# Mutating a minibinder against a Sel1 repeat family protein

The target is a Sel1 repeat family protein from Gammaproteobacteria.

Target sequence: MKITHTLSALALGSLLTMAMPASADYATGIAAYEAGDYQQALLAFEVDANNGHARAQERLGNMYRTGQGTRPDPVVAIKWLTLAYTNGLRSTLPTLETLRESITEAQLVEGEQMALSWLEDANRIVFADDDTDALYDAQGF

Starting binder sequence: MTKEEKKKERRRKFKRLLLKLLREFYKKNPDFPANGKGGKGPFIIVIKSDDSDDDPEEIYKKIEKILKKAN

The two are predicted to dock like this:
Amino acid sequence: MKITHTLSALALGSLLTMAMPASADYATGIAAYEAGDYQQALLAFEVDANNGHARAQERLGNMYRTGQGTRPDPVVAIKWLTLAYTNGLRSTLPTLETLRESITEAQLVEGEQMALSWLEDANRIVFADDDTDALYDAQGF
Amino acid sequence: MTKEEKKKERRRKFKRLLLKLLREFYKKNPDFPANGKGGKGPFIIVIKSDDSDDDPEEIYKKIEKILKKAN
């Protein structure tokens, strides 16, 4: 299935295939990545990362860390690698430790805040007030 | 600083503590399954801002209970 527009020598003009399904998934991203189509890989991993897919989050974080398909952005890398390990993907921890040594504390804080904002927007962390005491109590807090 | 600005700052610091404690949990529990594509999916953690005054070890126990209950 080599239908993709992976060849850079395409020079075919229109490169966006008509609407890939929203279910373009981790396997599609891996195939694009292995073909060297990093922009397509980035887009595919972004879809699954925003759906909470931990391995896609790890891939996306590593691509931002190294500048594959994008300009290097260590803050965004911290965001996605942090999200991946909050889902239990421990393989990201050595990468995070190395990255933390190469950035400023302000960059680390910003990236972690972006990860926390993502979790709150996705309702994965909820700060309870009196209105949400029932949810809090159900968790055993 | 206003009362509300101090509350926001405490909440920010507490959120970063939560990330540190989640990292600690996954280090201490190497066999705990990940919330990957084949896992159970993301957890909902409901936390009151007053929890930010708890001992970090007590907060860790609460996180541990939530995560293990979801499995």

All structures and binding outcomes here are computed predictions, not measurements.

Step 1. Q: What does aspartate in place of Phe32, in a binder loop, do? A: Predicted binding is reduced, so the starting design remains the parent sequence, the one each step builds on. Phe32 hydrogen bonds through its backbone to the target's Arg90, while the variant cannot be placed reliably. An acid near arginine looks attractive, but the aromatic ring may be helping to shape this loop.

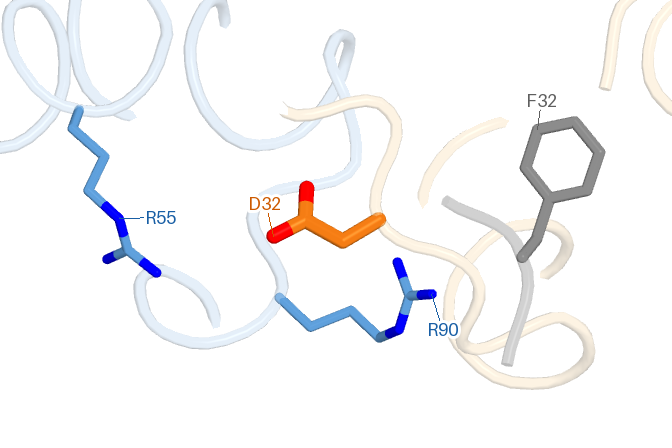
Aspartate (orange) in place of Phe32 (gray), overlaid on the parent's pose, with target Arg55 and Arg90 in blue. The close-ups each come from a single predicted structure, whose polar contacts are dashed; a bond that most other predictions lack is treated as absent in the text.

Step 2. Q: How does the binder fare with leucine in place of loop residue Ile44? A: It ranks worse. Ile44 only grazes the target's Asn123, Arg124, Val126 and Gln139, yet with leucine the binding arrangement becomes uncertain. Both side chains are hydrophobic, so isoleucine's preference for an extended backbone may matter just ahead of the binder's strand.

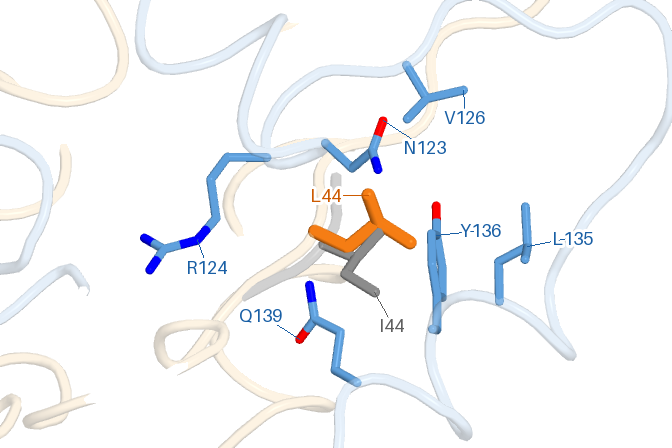
Leucine in place of Ile44, with target residues including Asn123, Arg124, Val126 and Gln139.

Step 3. Q: What about histidine in place of Lys15, in the binder's first helix? A: Predicted binding is greatly reduced. Lys15 lies against the target's Leu116, Glu120 and Phe127 and forms a salt bridge with Glu120. The variant yields no trustworthy complex. Histidine, shorter and mostly uncharged, probably replaces neither lysine's reach nor its charge.

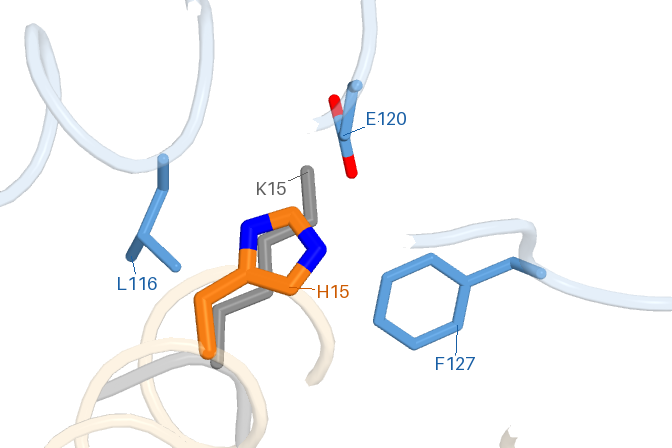
Histidine in place of Lys15, overlaid on the parent's pose, with target Leu116, Glu120 and Phe127.

Step 4. Q: What follows from leucine in place of Asp51, in a binder loop? A: The design ranks worse. Asp51 makes only glancing contact with the target's Tyr136, and the variant's position on the target is unclear. So faint a contact does not explain the loss.

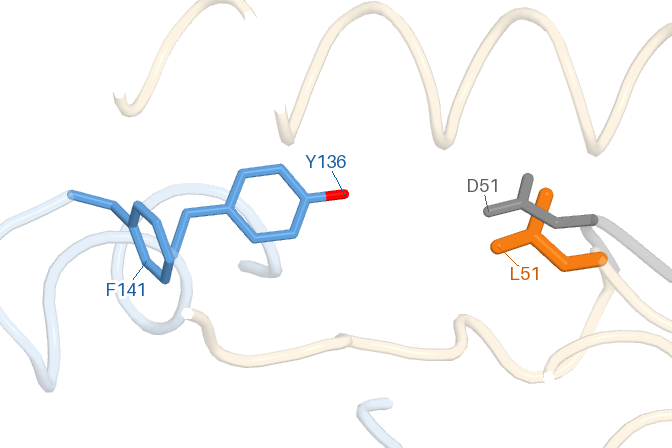
Leucine in place of Asp51, with target Tyr136 and Phe141.

Step 5. Q: How does serine in place of Arg12, in the binder's first helix, compare? A: It reduces predicted binding. Arg12 scarcely reaches the target's Gln113, and the serine version has no dependable placement. The contacts offer little explanation, though serine's lower tendency to form a helix could contribute.

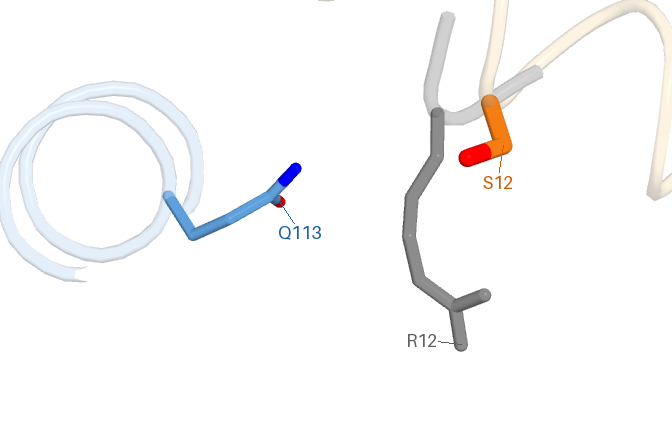
Serine in place of Arg12, with target Gln113.

Step 6. Q: What happens with valine in place of Gly36 and tryptophan in place of Phe43, both binder loop positions? A: Predicted binding is improved, and both mutations enter the parent sequence. Gly36 only brushes the target's Ala54, whereas Val36 hydrogen bonds through its backbone to target His53 and Ala54 and rests against Arg55. Phe43 skims the target's Arg124, whereas Trp43 lies against target Thr86 and Arg124 and bonds to the latter through its backbone. Elsewhere, binder Gly39 gains a backbone bond with target Asn51, while binder Pro30 and Pro42 lose contacts. The loop seems better seated, but this step cannot separate the mutations' effects.

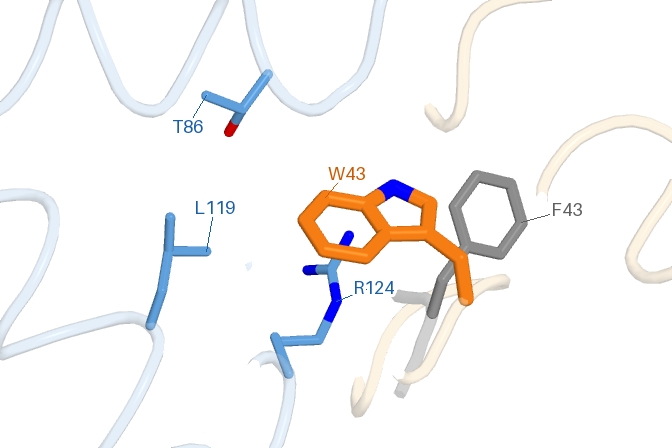
Tryptophan in place of Phe43, with target Thr86, Leu119 and Arg124.

Step 7. Q: What do methionine in place of Leu18 and valine in place of Leu19 do in the binder's first helix? A: The pair ranks far worse and is dropped. Leu18 sits against the target's Ile125, and Leu19 against its Thr82, Glu112 and Leu116, with a backbone hydrogen bond to its Tyr85. The variant cannot be positioned with confidence. Flexible methionine, shorter valine or both may spoil a fit that suits leucine.

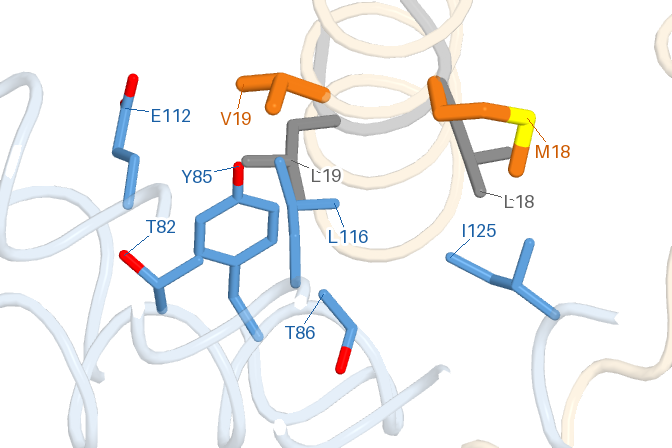
Methionine in place of Leu18 and valine in place of Leu19, overlaid on the parent's pose, with target residues including Thr82, Leu116 and Ile125.

Step 8. Q: What is the effect of alanine in place of Ile66, in the binder's second helix? A: The design ranks better and becomes the parent sequence. Although Ile66 meets the target in the starting design, it has no stable contact by this stage, and neither does alanine. The binder shifts, however: its Tyr26 gains a hydrogen bond to the backbone of target Gly88, and its Ile44 and Val46 settle against target Phe141. The smaller side chain may help indirectly by allowing that shift.

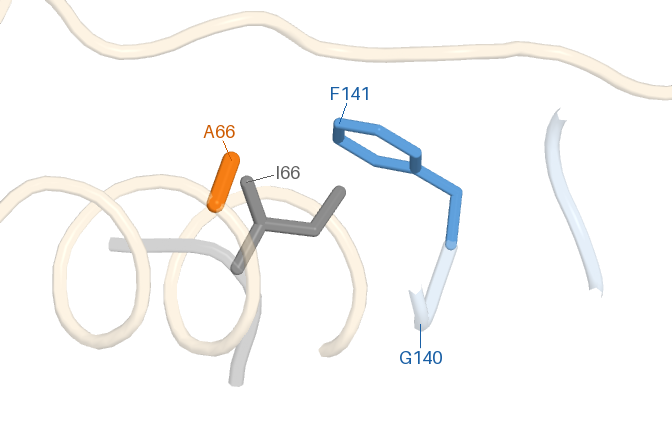
Alanine in place of Ile66, with target Gly140 and Phe141.

Step 9. Q: How about tryptophan in place of Lys48, just past the binder's strand, with histidine in place of Lys65 in its second helix? A: Predicted binding is reduced. Lys48 leans on the target's Asp133, forms a salt bridge with its Asp137 and hydrogen bonds to its Phe141 backbone. Trp48 instead meets target Phe127 and makes a backbone bond with Ala128. His65 gives up lysine's contacts with target Gly140 and Phe141. Losing positive charge beside the acidic patch is a plausible cost, though either mutation could be responsible.

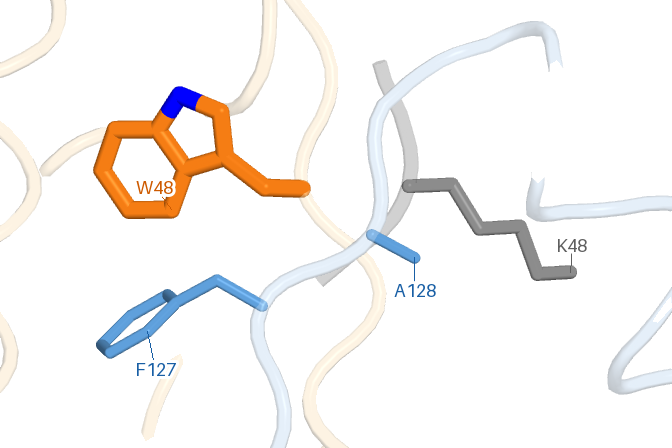
Tryptophan in place of Lys48, with the parent overlaid on the new pose beside target Phe127 and Ala128.

Step 10. Q: And proline in place of the binder's Lys48, on its own? A: This ranks worse than the parent sequence. Lysine's contacts with target Asp133, Asp137 and Phe141 give way to a faint touch on Ala128, and neighboring binder Ser49 loses its hydrogen bond to target Asp130. Both replacements tried here remove the salt bridge, suggesting that the charge is useful, although proline may also distort the backbone.

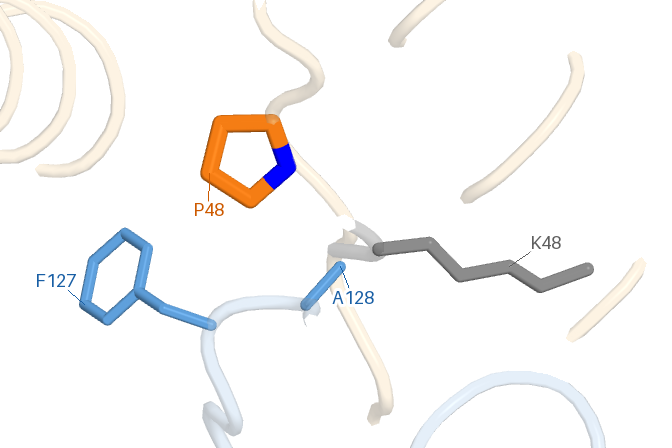
Proline in place of Lys48, with the parent overlaid on the new pose beside target Phe127 and Ala128.

Step 11. Q: What comes of serine in place of Lys37, in a binder loop, plus isoleucine in place of Val46, in its strand? A: Together they reduce predicted binding. Position 37 stays at the fringe of the interface, near target His53. Val46 nestles against the target's Tyr136 and Phe141, but Ile46 keeps only Phe141, and binder Lys65 and Lys69 also lose contacts. The larger side chain may fit less well, but its effect is not isolated from serine's.

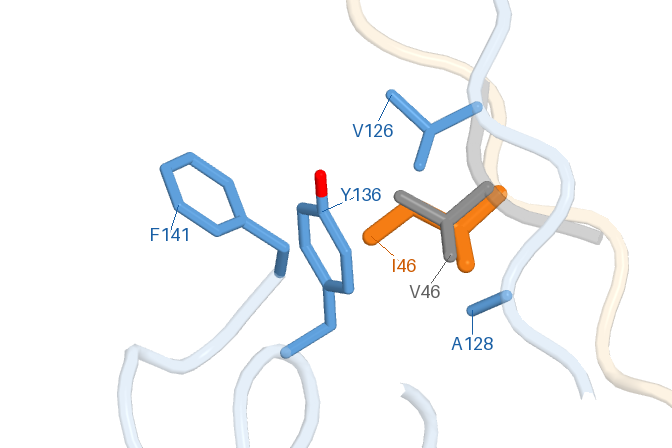
Isoleucine in place of Val46, with target Val126, Ala128, Tyr136 and Phe141.

Step 12. Q: How does glutamine in place of the binder's loop residue Phe32 fare? A: It ranks worse. The backbone hydrogen bond to target Arg90 survives, while binder Lys65 and Lys69 come away from target Phe141. The local contacts do not explain the result, but with both aspartate and glutamine falling short, this loop may prefer a hydrophobic or aromatic residue.

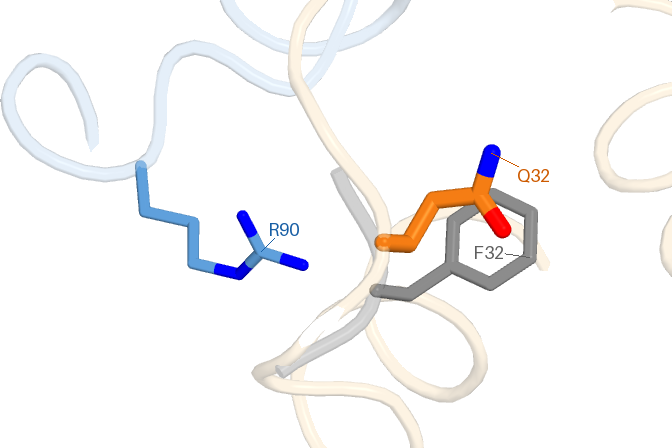
Glutamine in place of Phe32, with target Arg90.

Step 13. Q: What happens with phenylalanine in place of Trp43, restoring the binder's original loop residue? A: Predicted binding is essentially unchanged, and the parent sequence keeps tryptophan. Phenylalanine still rests on the target's Thr86 and Arg124, but lacks the hydrogen bonds to them and the contact with target Leu119. Those extras appear dispensable here. That hints that Val36 matters more in step 6, though the surrounding design now differs.

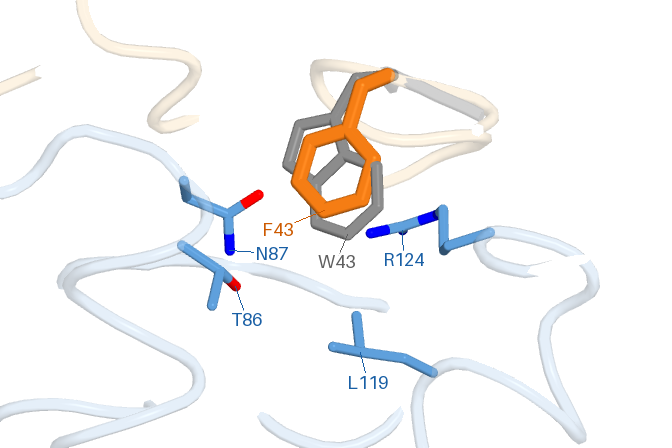
Phenylalanine in place of Trp43, with target Thr86, Asn87, Leu119 and Arg124.

Step 14. Q: What does alanine in place of Arg11 do in the binder's first helix? A: Predicted binding is sharply reduced. Arg11 lies against the target's Phe127, while alanine holds no lasting contact. The binder shifts, and a new salt bridge from its Arg23 to target Glu97 comes alongside lost contacts at its Trp43 and Val46. Arginine's long chain and flat, charged tip suit an aromatic ring, so it probably anchors this end of the helix.

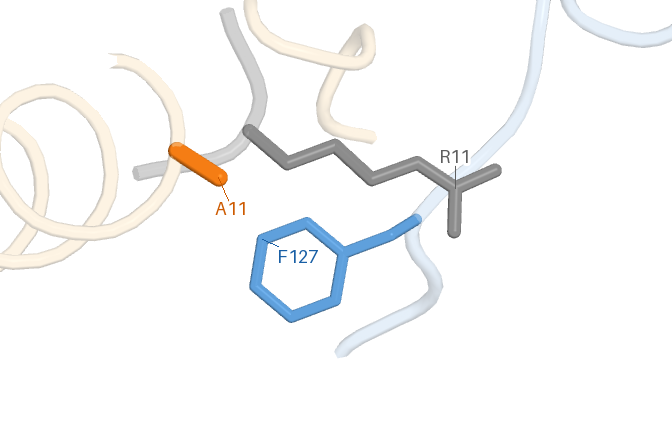
Alanine in place of Arg11, with target Phe127.

Step 15. Q: What about glutamine in place of Pro30, in the loop after the binder's first helix? A: The design ranks far worse. Pro30 has only marginal contact with target Arg90, yet the variant gives no reliable arrangement. Direct contact cannot account for so large a drop, but proline's rigid ring may set the path of the loop.

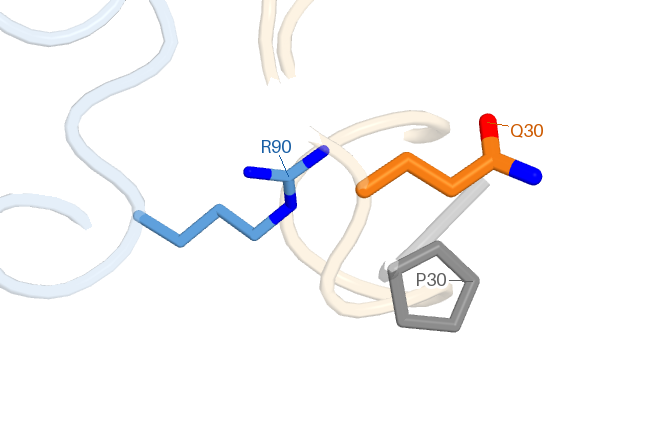
Glutamine in place of Pro30, overlaid on the parent's pose, with target Arg90.

Step 16. Q: How does isoleucine in place of Phe14, in the binder's first helix, compare? A: Predicted binding is improved, and the mutation is kept. Phe14 contacts the target's Ile125 and Phe127, whereas Ile14 retains only Phe127. A smaller hydrophobic group may sit more comfortably, but the contacts do not explain the gain. Binder Lys65 and Lys69 leave target Phe141 just as in step 12, so that packing seems inessential.

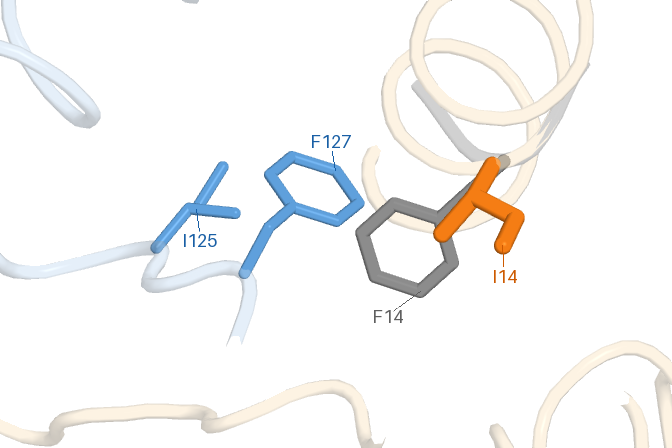
Isoleucine in place of Phe14, with target Ile125 and Phe127.

The best design carries isoleucine in place of Phe14, valine in place of Gly36, tryptophan in place of Phe43 and alanine in place of Ile66. It ranks far better than the start, and its interface is predicted with confidence.

Final binder sequence: MTKEEKKKERRRKIKRLLLKLLREFYKKNPDFPANVKGGKGPWIIVIKSDDSDDDPEEIYKKIEKALKKAN

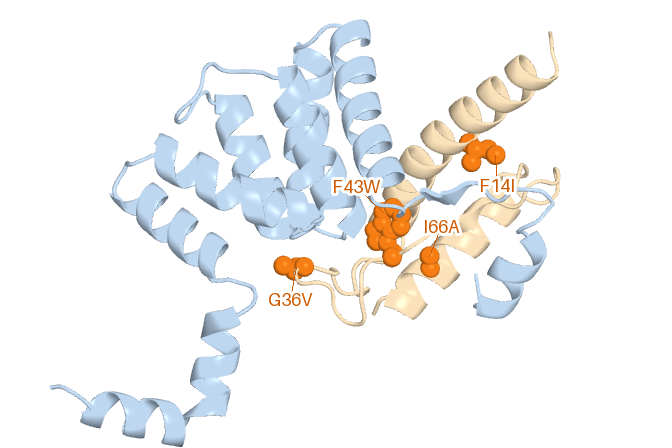
The final complex, with the target in pale blue, the binder in pale orange and side chains that differ from the start as orange spheres.

The predictions favor a binder helix that covers the target's Leu116, Ile125 and Phe127. It does best with long, positive side chains at Arg11 and Lys15, the latter paired with target Glu120, and hydrophobic ones at Ile14, Leu18 and Leu19. Further along, binder Tyr26 lays an aromatic ring against the target's Tyr85 to Gly88.

They also favor a short strand whose Ile45 and Ile47 pair backbone to backbone with the target's Arg124, Val126 and Ala128. Compact binder Val46 fits against target Tyr136 and Phe141, and binder Lys48 supplies a positive charge for target Asp137. In the binder's long loop, valine suits position 36, and either phenylalanine or tryptophan serves at 43. In its second helix, small alanine is preferred to isoleucine at 66.

For predicted binding, avoid removing the binder's positive side chains at 11, 15 and 48, making position 32 polar, or swapping Leu18 and Leu19 together for methionine and valine. Light contact does not make a position free to change either: replacing the binder's Arg12, Pro30, Ile44 or Asp51 ranks worse in each case tried.